A nanobody against an XRE family transcriptional regulator

The surface covered by this nanobody lay on an XRE family transcriptional regulator from Coriobacteriia, of which the sequence used may be one domain. It combined helices and loops bearing hydrophobic and acidic side chains with an extended segment near the C-terminus. All structures were predicted, and every effect on binding was estimated from those models rather than measured.

Target sequence: MAVTLGRNVKRLRERDRINKTCFAAMVGIGRPQLNKIEKGTANVRLSMVEELADALETTPEKLLFEQFDPTSIAIPRKAPDWQFDPYS

Starting nanobody: QVQLVESGGGLVQPGGSLRLSCVASGFKLTFSKYVQMGWFRQAPGKEREGLSRIWGGDGDRTSYSDSVKGRFTISRDNAKNTVYLQMNSLKPEDTAVYYCARLKVARGDPIVIAYWGQGTQVTVSS

This is the structural model for those sequences.
């Protein structure tokens, strides 16, 4: 469960071309916690799974259960025209 | 591939009205506290200005800048994957290129990421 969540969070964050620092700020967590989530070593509350899903424009079900070939490359979205860390 | 296409711009007399459309392609419009759509404009020689945003699970939450509040209305049609800007009581000062944007925001609504459309020209002149 935690490994699948971490893979899907990383894959979708990279699809959206959002760096870890900005994404952590966006969802209101520290970068160390995001690192643990993406590695699959975090104990993540369901409420945080909902926050992650909202930010990545998907569902908690897809984040928790969607399987994909770990060697496949997500189709990237257009690079953001502007990206700003609100706490830098 | 995410694309935003604005339409509905043109030349209009002062006091007139226009309705801008923004059709999203390559994704389904979804809205949350982190994902918003907005309208911006940029007049020649000026910085790009935020006008209005729409968000919420139902797309029922909106905000407006003071310069357009009461004259402009943002809305959406999920079936058509489209966001609108109804502009009333237009003034020459509203002359600008108008941009639709997909926004990702942090808590408290600062913009973290923006994706722009190509823009549509609105000219308000006698």
């Amino acid at each position: 469960m935690a490994v699948t969540l971490g893979r899907n969070v990383k894959r979708l964050r990279e699809r959206d071309r959002i760096n870890k620092t900005c994404f952590a700020a966006m969802v209101g967590i520290g970068r160390p916690q995001l690192n643990k989530i993406e590695k699959g070593t975090a104990n993540v509350r369901l409420s945080m799974v909902e926050e992650l899903a909202d930010a990545l424009e998907t569902t908690p079900e897809k984040l928790l259960f969607e399987q994909f070939d770990p060697t496949s490359i997500a189709i990237p979205r257009k690079a953001p025209d502007w990206q700003f860390d609100p706490y830098s | 591939q995410v694309q935003l296409v604005e339409s509905g711009g043109g030349l209009v007399q002062p006091g007139g009205s226009l309705r801008l459309s923004c059709v999203a392609s390559g994704f389904k419009l979804t809205f949350s506290k982190y994902v918003q759509m907005g309208w911006f404009r940029q007049a020649p020689g000026k910085e790009r200005e935020g006008l209005s945003r729409i968000w919420g699970g139902d797309g029922d939450r909106t905000s407006y800048s003071d310069s357009v509040k009461g004259r402009f209305t943002i809305s959406r049609d999920n079936a058509k994957n489209t966001v609108y800007l109804q502009m009333n009581s237009l003034k020459p000062e509203d002359t600008a290129v108008y941009y639709c944007a997909r926004l990702k925001v942090a808590r408290g609504d600062p913009i973290v990421i923006a994706y722009w459309g190509q823009g549509t020209q609105v000219t308000v002149s006698s």

Numbering runs sequentially along each chain and follows no antibody scheme. In the starting model, the nanobody's CDR1 lay against target M26, V27 and the acidic stretch from E51 to E57. CDR3 reached target D16, I18 and E57 and formed backbone hydrogen bonds with target D81, W82 and F84. All substitutions were in the nanobody, and each step was made on, and compared with, the best design so far.

The first step combined K28→S, V35→Y, A106→F and V112→P. K28 had no stable contact, V35 rested on target E57, and A106 grazed target A25, M26 and P86. V112 touched target C22 and P86 and shared a backbone hydrogen bond with F84. Predicted affinity fell sharply, and the variant could not be placed reliably on the target. Proline lacks an amide hydrogen and may have disrupted the backbone pairing, although the two new aromatic rings could also have interfered.

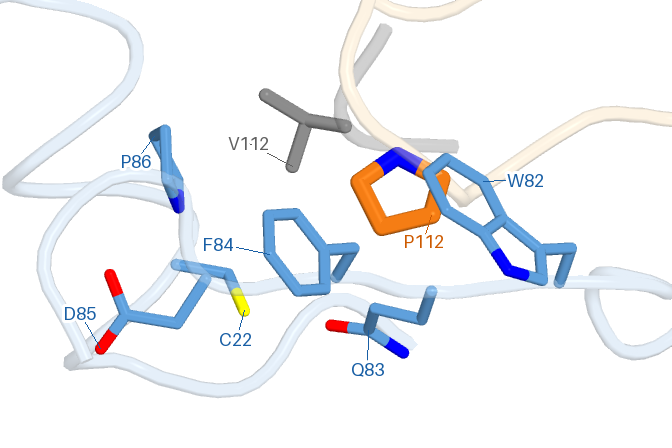
V112→P laid onto the earlier pose, with the old side chain in gray, the new one in orange, and target C22 and W82 to P86 in blue. The close-ups each come from a single predicted structure, whose polar contacts are dashed; the text counts only contacts that most of the models share.

The second step made I111→W and I113→Q in CDR3. I111 had leaned on target W82, and I113 had sat among target I18, P80 and Q83. The pair was predicted to diminish binding, and no dependable pose emerged. Either the bulk of tryptophan or the loss of a hydrophobic side chain could have been responsible.

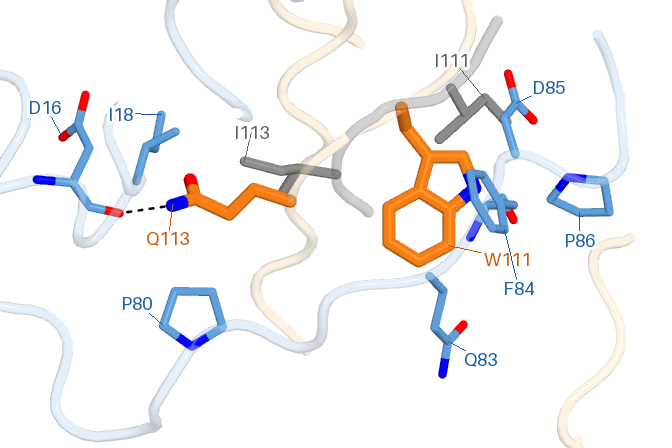
I113→Q and I111→W, with target residues including I18, P80, Q83 and F84.

Next came T30→K, Y34→K, A106→Y and I113→W. T30 and A106 made only glancing contacts, and I113 occupied its site beside target I18. Y34 lay against target M26, V27, E51, D54 and A55 and hydrogen-bonded to E51. Predicted affinity fell, leaving the starting design in place. The binding geometry was uncertain, but lysine, however suited to nearby acids, would probably replace a ring's broad packing poorly.

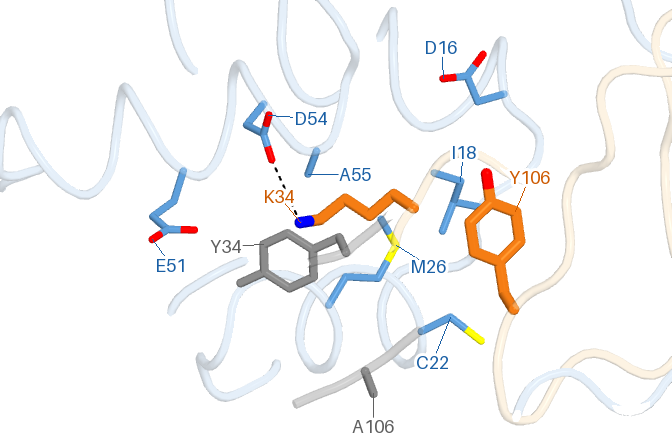
Y34→K and A106→Y, with target residues including M26, E51, D54 and A55.

The fourth step brought R107→K, P110→A and I113→Q together in CDR3. R107 had brushed target M26, P110 had brushed target P86, and I113 had touched target I18, P80 and Q83. Predicted affinity rose, and all three substitutions were carried forward. Q113 kept the isoleucine's neighbors while adding hydrogen bonds to target Q83 and the backbone of D16 and R17. K107 formed a backbone hydrogen bond with target M26 and lay on V27, whereas A110 had no lasting contact. The glutamine amide plausibly satisfied polar groups that isoleucine could not. Since the same substitution had lost alongside I111→W, its companions evidently mattered too.

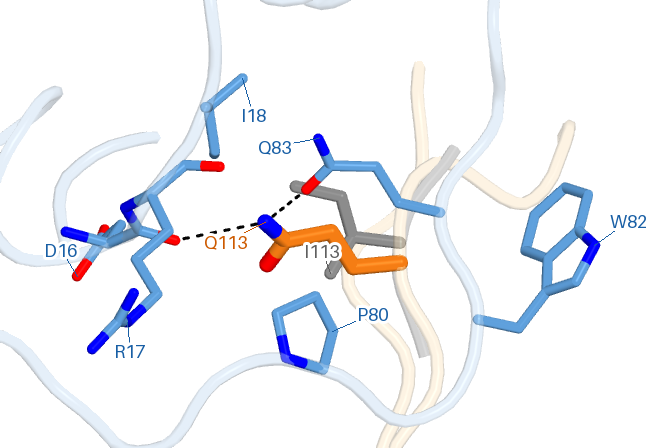
I113→Q among target D16, R17, I18, P80, W82 and Q83.

The fifth step introduced K28→T and Q36→A in CDR1, with D109→G and I111→M in CDR3. Of the old residues, only I111 had a steady partner, target W82. The set was predicted to boost binding and became the best design so far. M111 still rested on W82, and the other three remained without stable contacts. The contacts did not explain the gain, though a more adaptable side chain or looser loop may have helped.

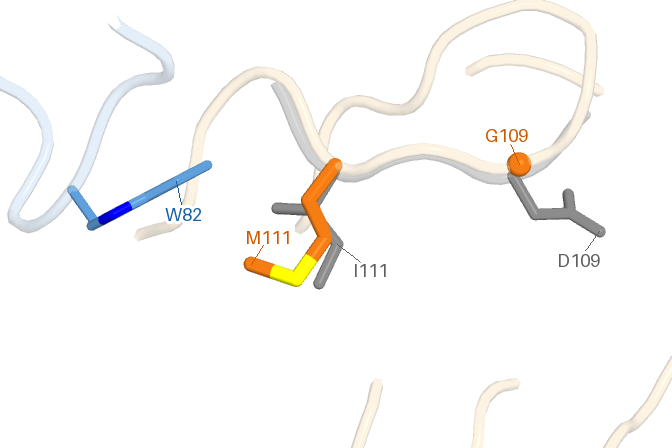
I111→M and D109→G, shown with target W82.

T30→R, Q113→S and A114→M followed. T30 grazed target E57, and Q113 now bridged target Q83 and the D16 backbone. A114 paired its backbone with target D81 and W82 and touched the latter. There was a large fall in predicted affinity, with no reliable pose. Serine was probably too short to span the glutamine's partners, and methionine may have crowded the paired strands.

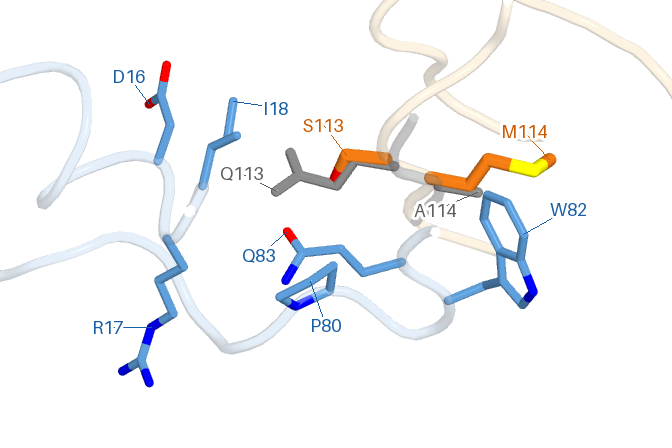
Q113→S and A114→M laid onto the earlier pose, near target D16, I18, P80, W82 and Q83.

The seventh step comprised D60→G in CDR2 and A110→G, V112→I and Q113→Y in CDR3. D60 and A110 had no steady partners, V112 touched target M26 and paired with F84, and Q113 bonded to target D16 and Q83. Predicted affinity dropped. I112 preserved the backbone pairing and also reached target C22. Y113 lay against target I18, P80 and Q83 but made none of the glutamine's hydrogen bonds, suggesting that filling this site was worth less than satisfying its polar groups.

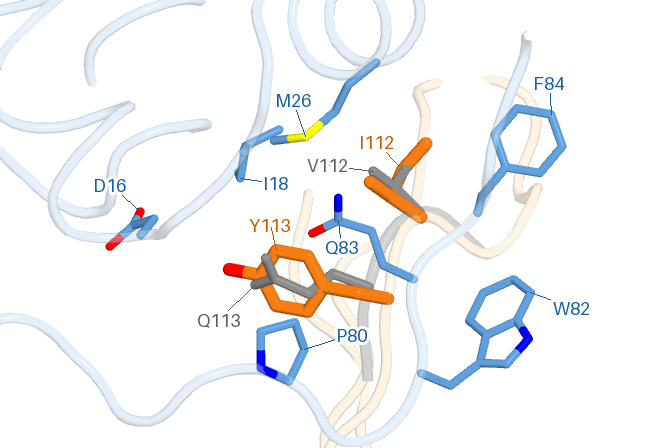
Q113→Y and V112→I, with target residues including I18, M26, P80, Q83 and F84.

In the eighth step, K107→R accompanied Q113→L. K107 had engaged target M26 and V27, while Q113 had made its hydrogen bonds beside target I18 and P80. The pair was predicted to diminish binding greatly, and the complex could not be modelled with confidence. A leucine side chain cannot form hydrogen bonds, which offered one explanation, but the return to arginine may also have contributed.

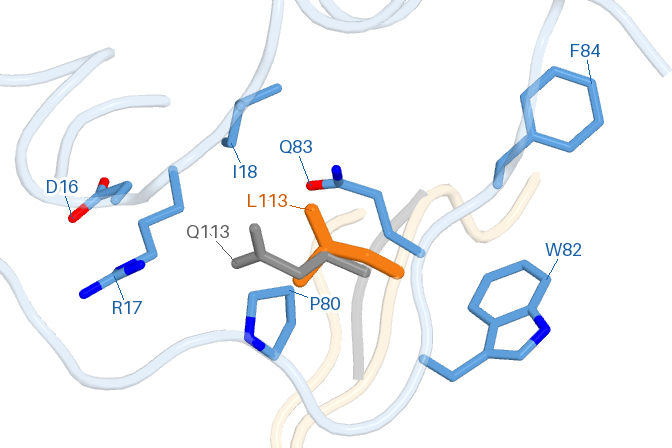
Q113→L laid onto the earlier pose, near target D16, R17, I18, P80 and Q83.

The ninth step made Y34→I, K107→W, V112→I and Y115→F. Y34, K107 and V112 all contacted target M26, and Y34 also bonded to target E51. Y115 lay along target K78, A79 and P80 and hydrogen-bonded to the K78 backbone. Predicted affinity fell steeply, and no clear binding mode remained. Removing both tyrosine hydroxyls, and the ring at position 34, plausibly weakened two separate parts of the interface.

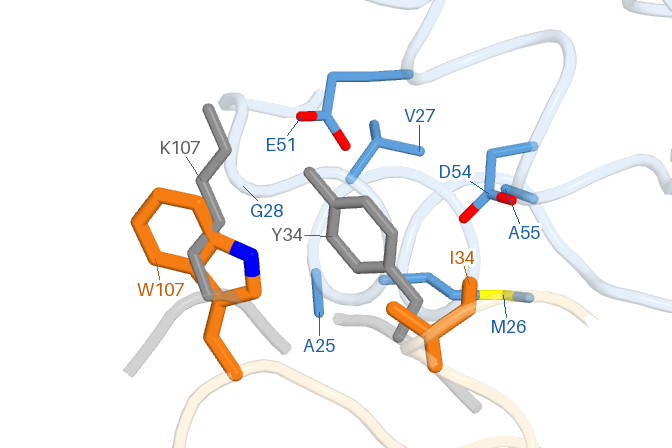
Y34→I and K107→W, with target residues including M26, V27, E51 and D54.

S32→M, K107→R and M111→F were tried next. S32 had touched target D54 and bonded to its backbone, K107 had met target M26 and V27, and M111 had rested on target W82. The result was a large loss of predicted affinity. Without a trustworthy pose the cause stayed open, with the lost serine hydroxyl, the larger arginine and the rigid phenyl ring all candidates.

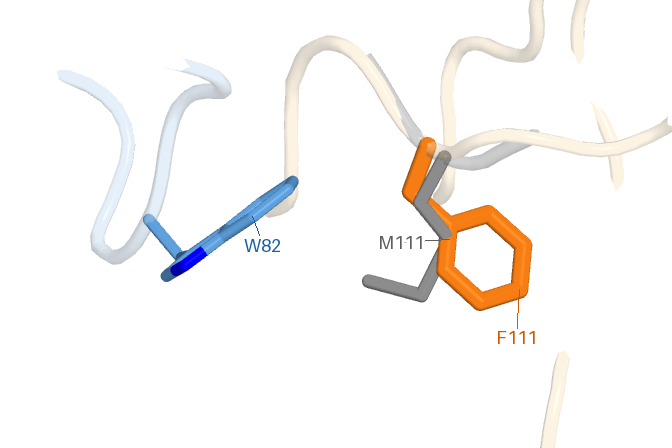
M111→F laid onto the earlier pose, beside target W82.

The eleventh step changed CDR3 through K104→I, M111→F, Q113→P and Y115→D. K104 had formed salt bridges with target D16 and E57, bonded to the A55 backbone, and lain across I18 and M26. The other three had lined the target's C-terminal segment. These substitutions were predicted to diminish binding severely, and the model settled on no convincing arrangement. Isoleucine could not replace the lysine's charge, proline may have distorted the strand, and aspartate offered little to lay against target P80.

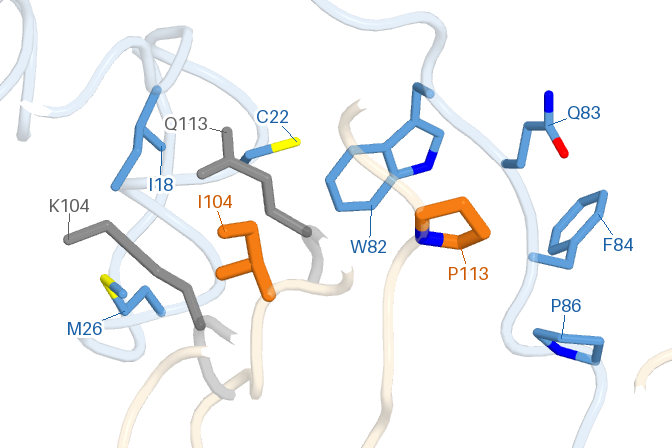
K104→I and Q113→P, with target residues including I18, C22, M26 and Q83.

The twelfth step paired F31→G in CDR1 with G108→N in CDR3. Neither old residue had a stable contact with the target. Predicted affinity rose, and this variant became the best design so far. G31 only grazed target D54, and N108 found no steady partner. Nearby, however, nanobody S32 and the backbone of K33 each gained a hydrogen bond to target D54. Glycine may have let CDR1 settle against that acid, although its effect was not separated from that of N108.

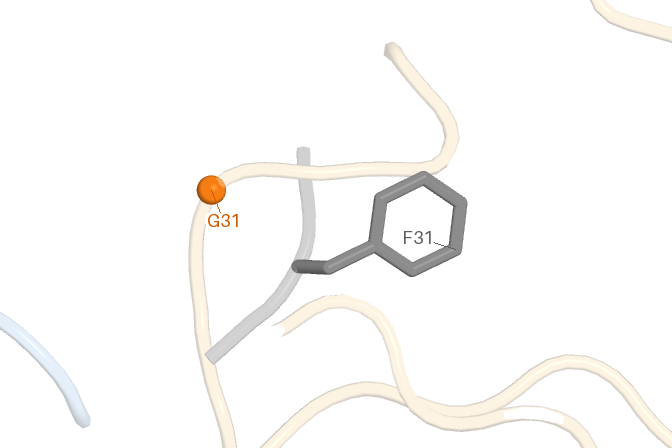
F31→G in the nanobody, with no target residue near enough to be drawn.

A36→Q, K107→R and Q113→I then restored three starting residues. A36 had no steady contact, K107 engaged target M26 and V27, and Q113 bonded to target Q83 and the backbone of D16 and R17. Predicted affinity declined sharply. Q36 found no partner, and R107 bonded to the target V27 backbone in place of the lysine's contacts. I113 retained the packing on target I18, P80 and Q83 without the hydrogen bonds. This supported the inference that K107, Q113 or both had contributed to the fourth step's gain.

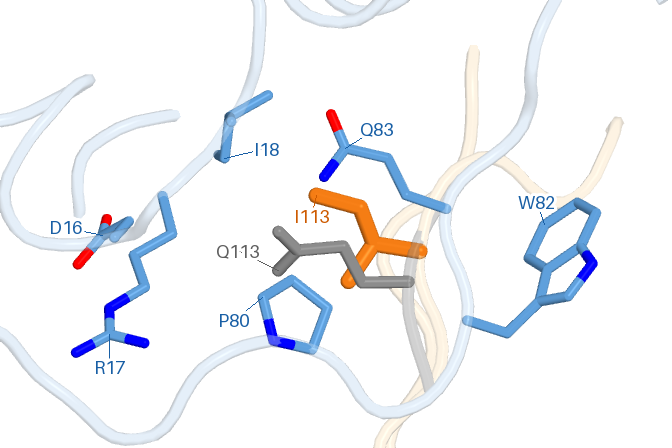
Q113→I among target D16, R17, I18, P80, W82 and Q83.

The fourteenth step made S32→Y and Y115→F. S32 had hydrogen-bonded to both the side chain and backbone of target D54, and Y115 to the backbone of target K78. Binding was predicted to be much weaker. Y32 spread over target D54, E57 and T58 and bonded to the E57 backbone, but the bonds to D54 disappeared, including that from nanobody K33. F115 kept target A79 and P80 but lost K78. The wider packing in CDR1 apparently did not repay the lost hydrogen bonds.

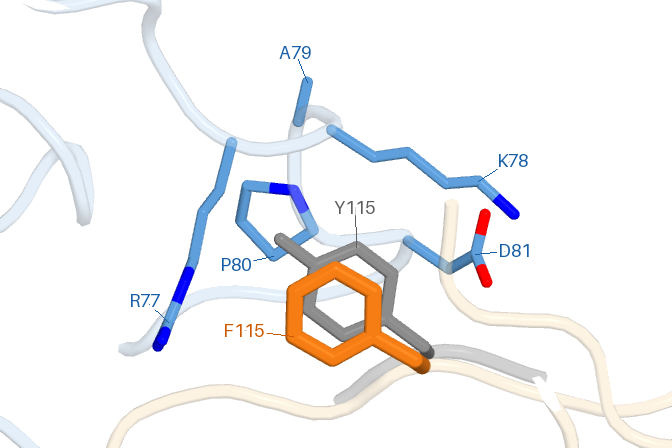
Y115→F alongside target R77, K78, A79, P80 and D81.

The fifteenth step joined V35→Y to Q113→L. V35 had rested on target E57, and Q113 had linked target D16, R17 and Q83. Predicted affinity fell far below that of the best design so far, with no credible pose. Both substitutions had appeared in earlier losses, and either crowding near target E57 or removal of the amide could account for this one.

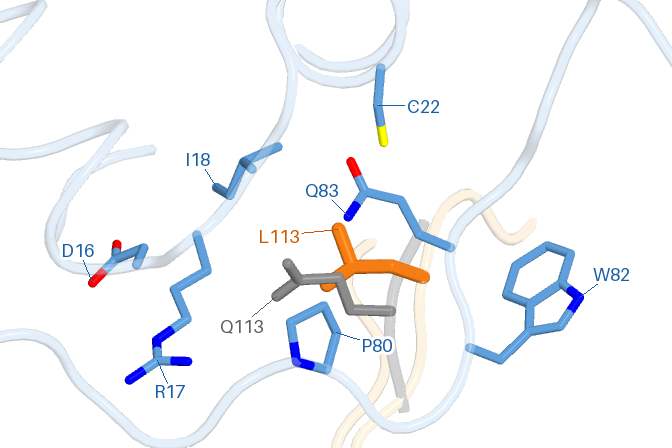
Q113→L, with target residues including D16, R17, I18, P80 and Q83.

The sixteenth step combined G31→F, A36→G, G59→S and Q113→Y. G31 lightly touched target D54, A36 and the CDR2 residue G59 had no stable contacts, and Q113 held its polar network beside target I18. The set was predicted to diminish binding markedly and left the pose unresolved. Tyrosine probably again failed to replace the glutamine's bonds, while phenylalanine may have undone the adjustment of CDR1.

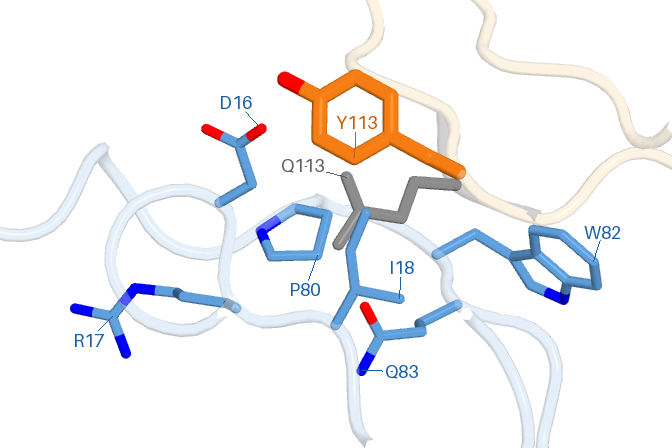
Q113→Y laid onto the earlier pose, near target D16, R17, I18, P80 and Q83.

Y34→W, V112→S, Q113→V and A114→R made up the seventeenth step. Y34 had covered target M26, V27, D54 and A55 and bonded to E51, while the three CDR3 residues had run along target P80 to F84. Predicted affinity dropped heavily, and the new contacts could not be assigned. Tryptophan may have fitted the tyrosine's site poorly, but altering three consecutive strand residues was an equally plausible cause.

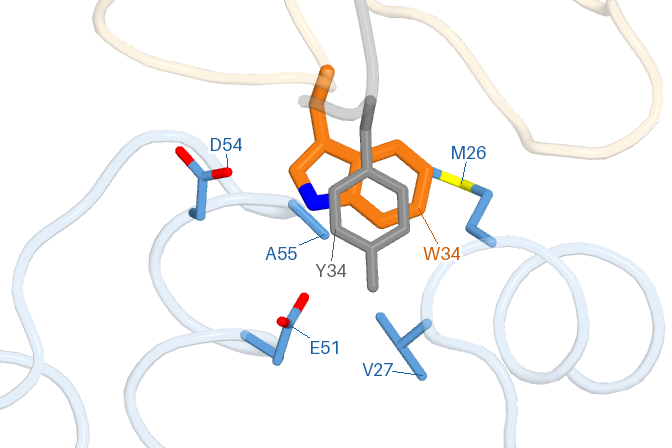
Y34→W among target M26, V27, E51, D54 and A55.

The eighteenth step introduced L29→I, W55→D and A114→D, one in each CDR. L29 and W55 had no steady target contact, whereas A114 paired with target D81 and W82. A large fall in predicted affinity followed, without a well-defined complex. An aspartate at position 114 could have been repelled by target D81, and losing W55 might have disturbed the nanobody's own loops.

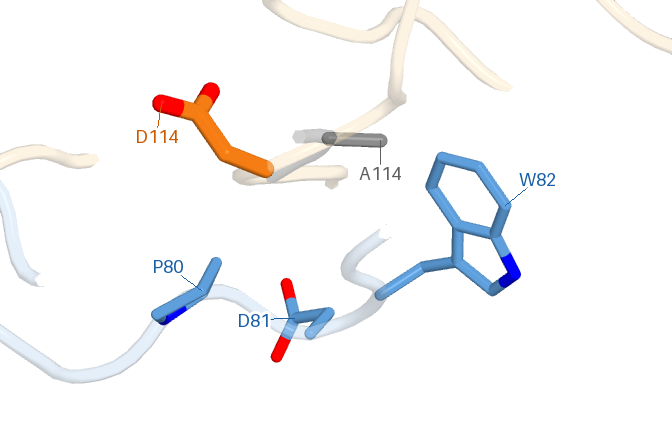
A114→D laid onto the earlier pose, beside target P80, D81 and W82.

The best design overall came from the twelfth step and carried K28→T, F31→G, Q36→A, R107→K, G108→N, D109→G, P110→A, I111→M and I113→Q. Its predicted binding was far better than that of the starting nanobody, although its interface was modelled with only moderate confidence.

Final nanobody: QVQLVESGGGLVQPGGSLRLSCVASGFTLTGSKYVAMGWFRQAPGKEREGLSRIWGGDGDRTSYSDSVKGRFTISRDNAKNTVYLQMNSLKPEDTAVYYCARLKVAKNGAMVQAYWGQGTQVTVSS

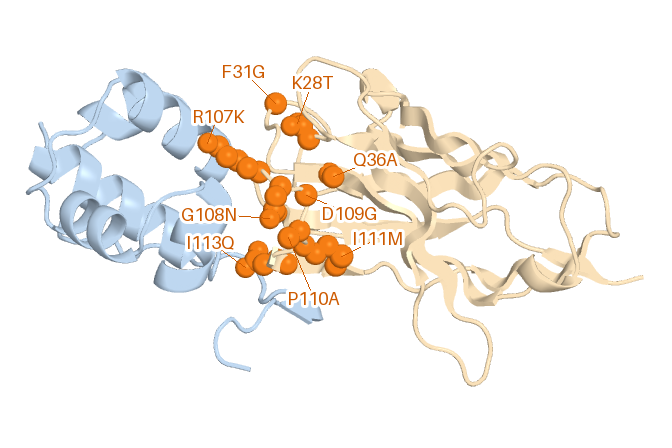
The whole final complex, with the target in pale blue, the nanobody in pale orange, and side chains that differ from the start as orange spheres.

Because no substitution was tested alone, the preferences of individual positions remained inferences. In CDR1, the predictions favored a small hydrogen-bonding serine at 32 for target D54, lysine at 33 for target E51, tyrosine at 34 to cover target M26 and V27 while bonding to E51, and a compact valine at 35. Glycine at 31 appeared to assist this arrangement. In CDR3, they favored positive charges at 102 and 104 facing target E57, with the latter also reaching D16, and lysine at 107 beside target M26 and V27.

Along the target's C-terminal segment, the predictions favored backbone hydrogen bonds from nanobody V112, A114 and framework W116, an aliphatic side chain at 111 against target W82, and tyrosine at 115 for the target K78 backbone. At 113 they favored glutamine, which both packed and hydrogen-bonded; once it was in place, every variant that replaced it lost predicted affinity. They disfavored combinations that put proline in the paired strand, aromatic residues at 32, 35 or 111, or larger or charged residues at 114, as well as those that traded hydrogen bonds for hydrophobic bulk.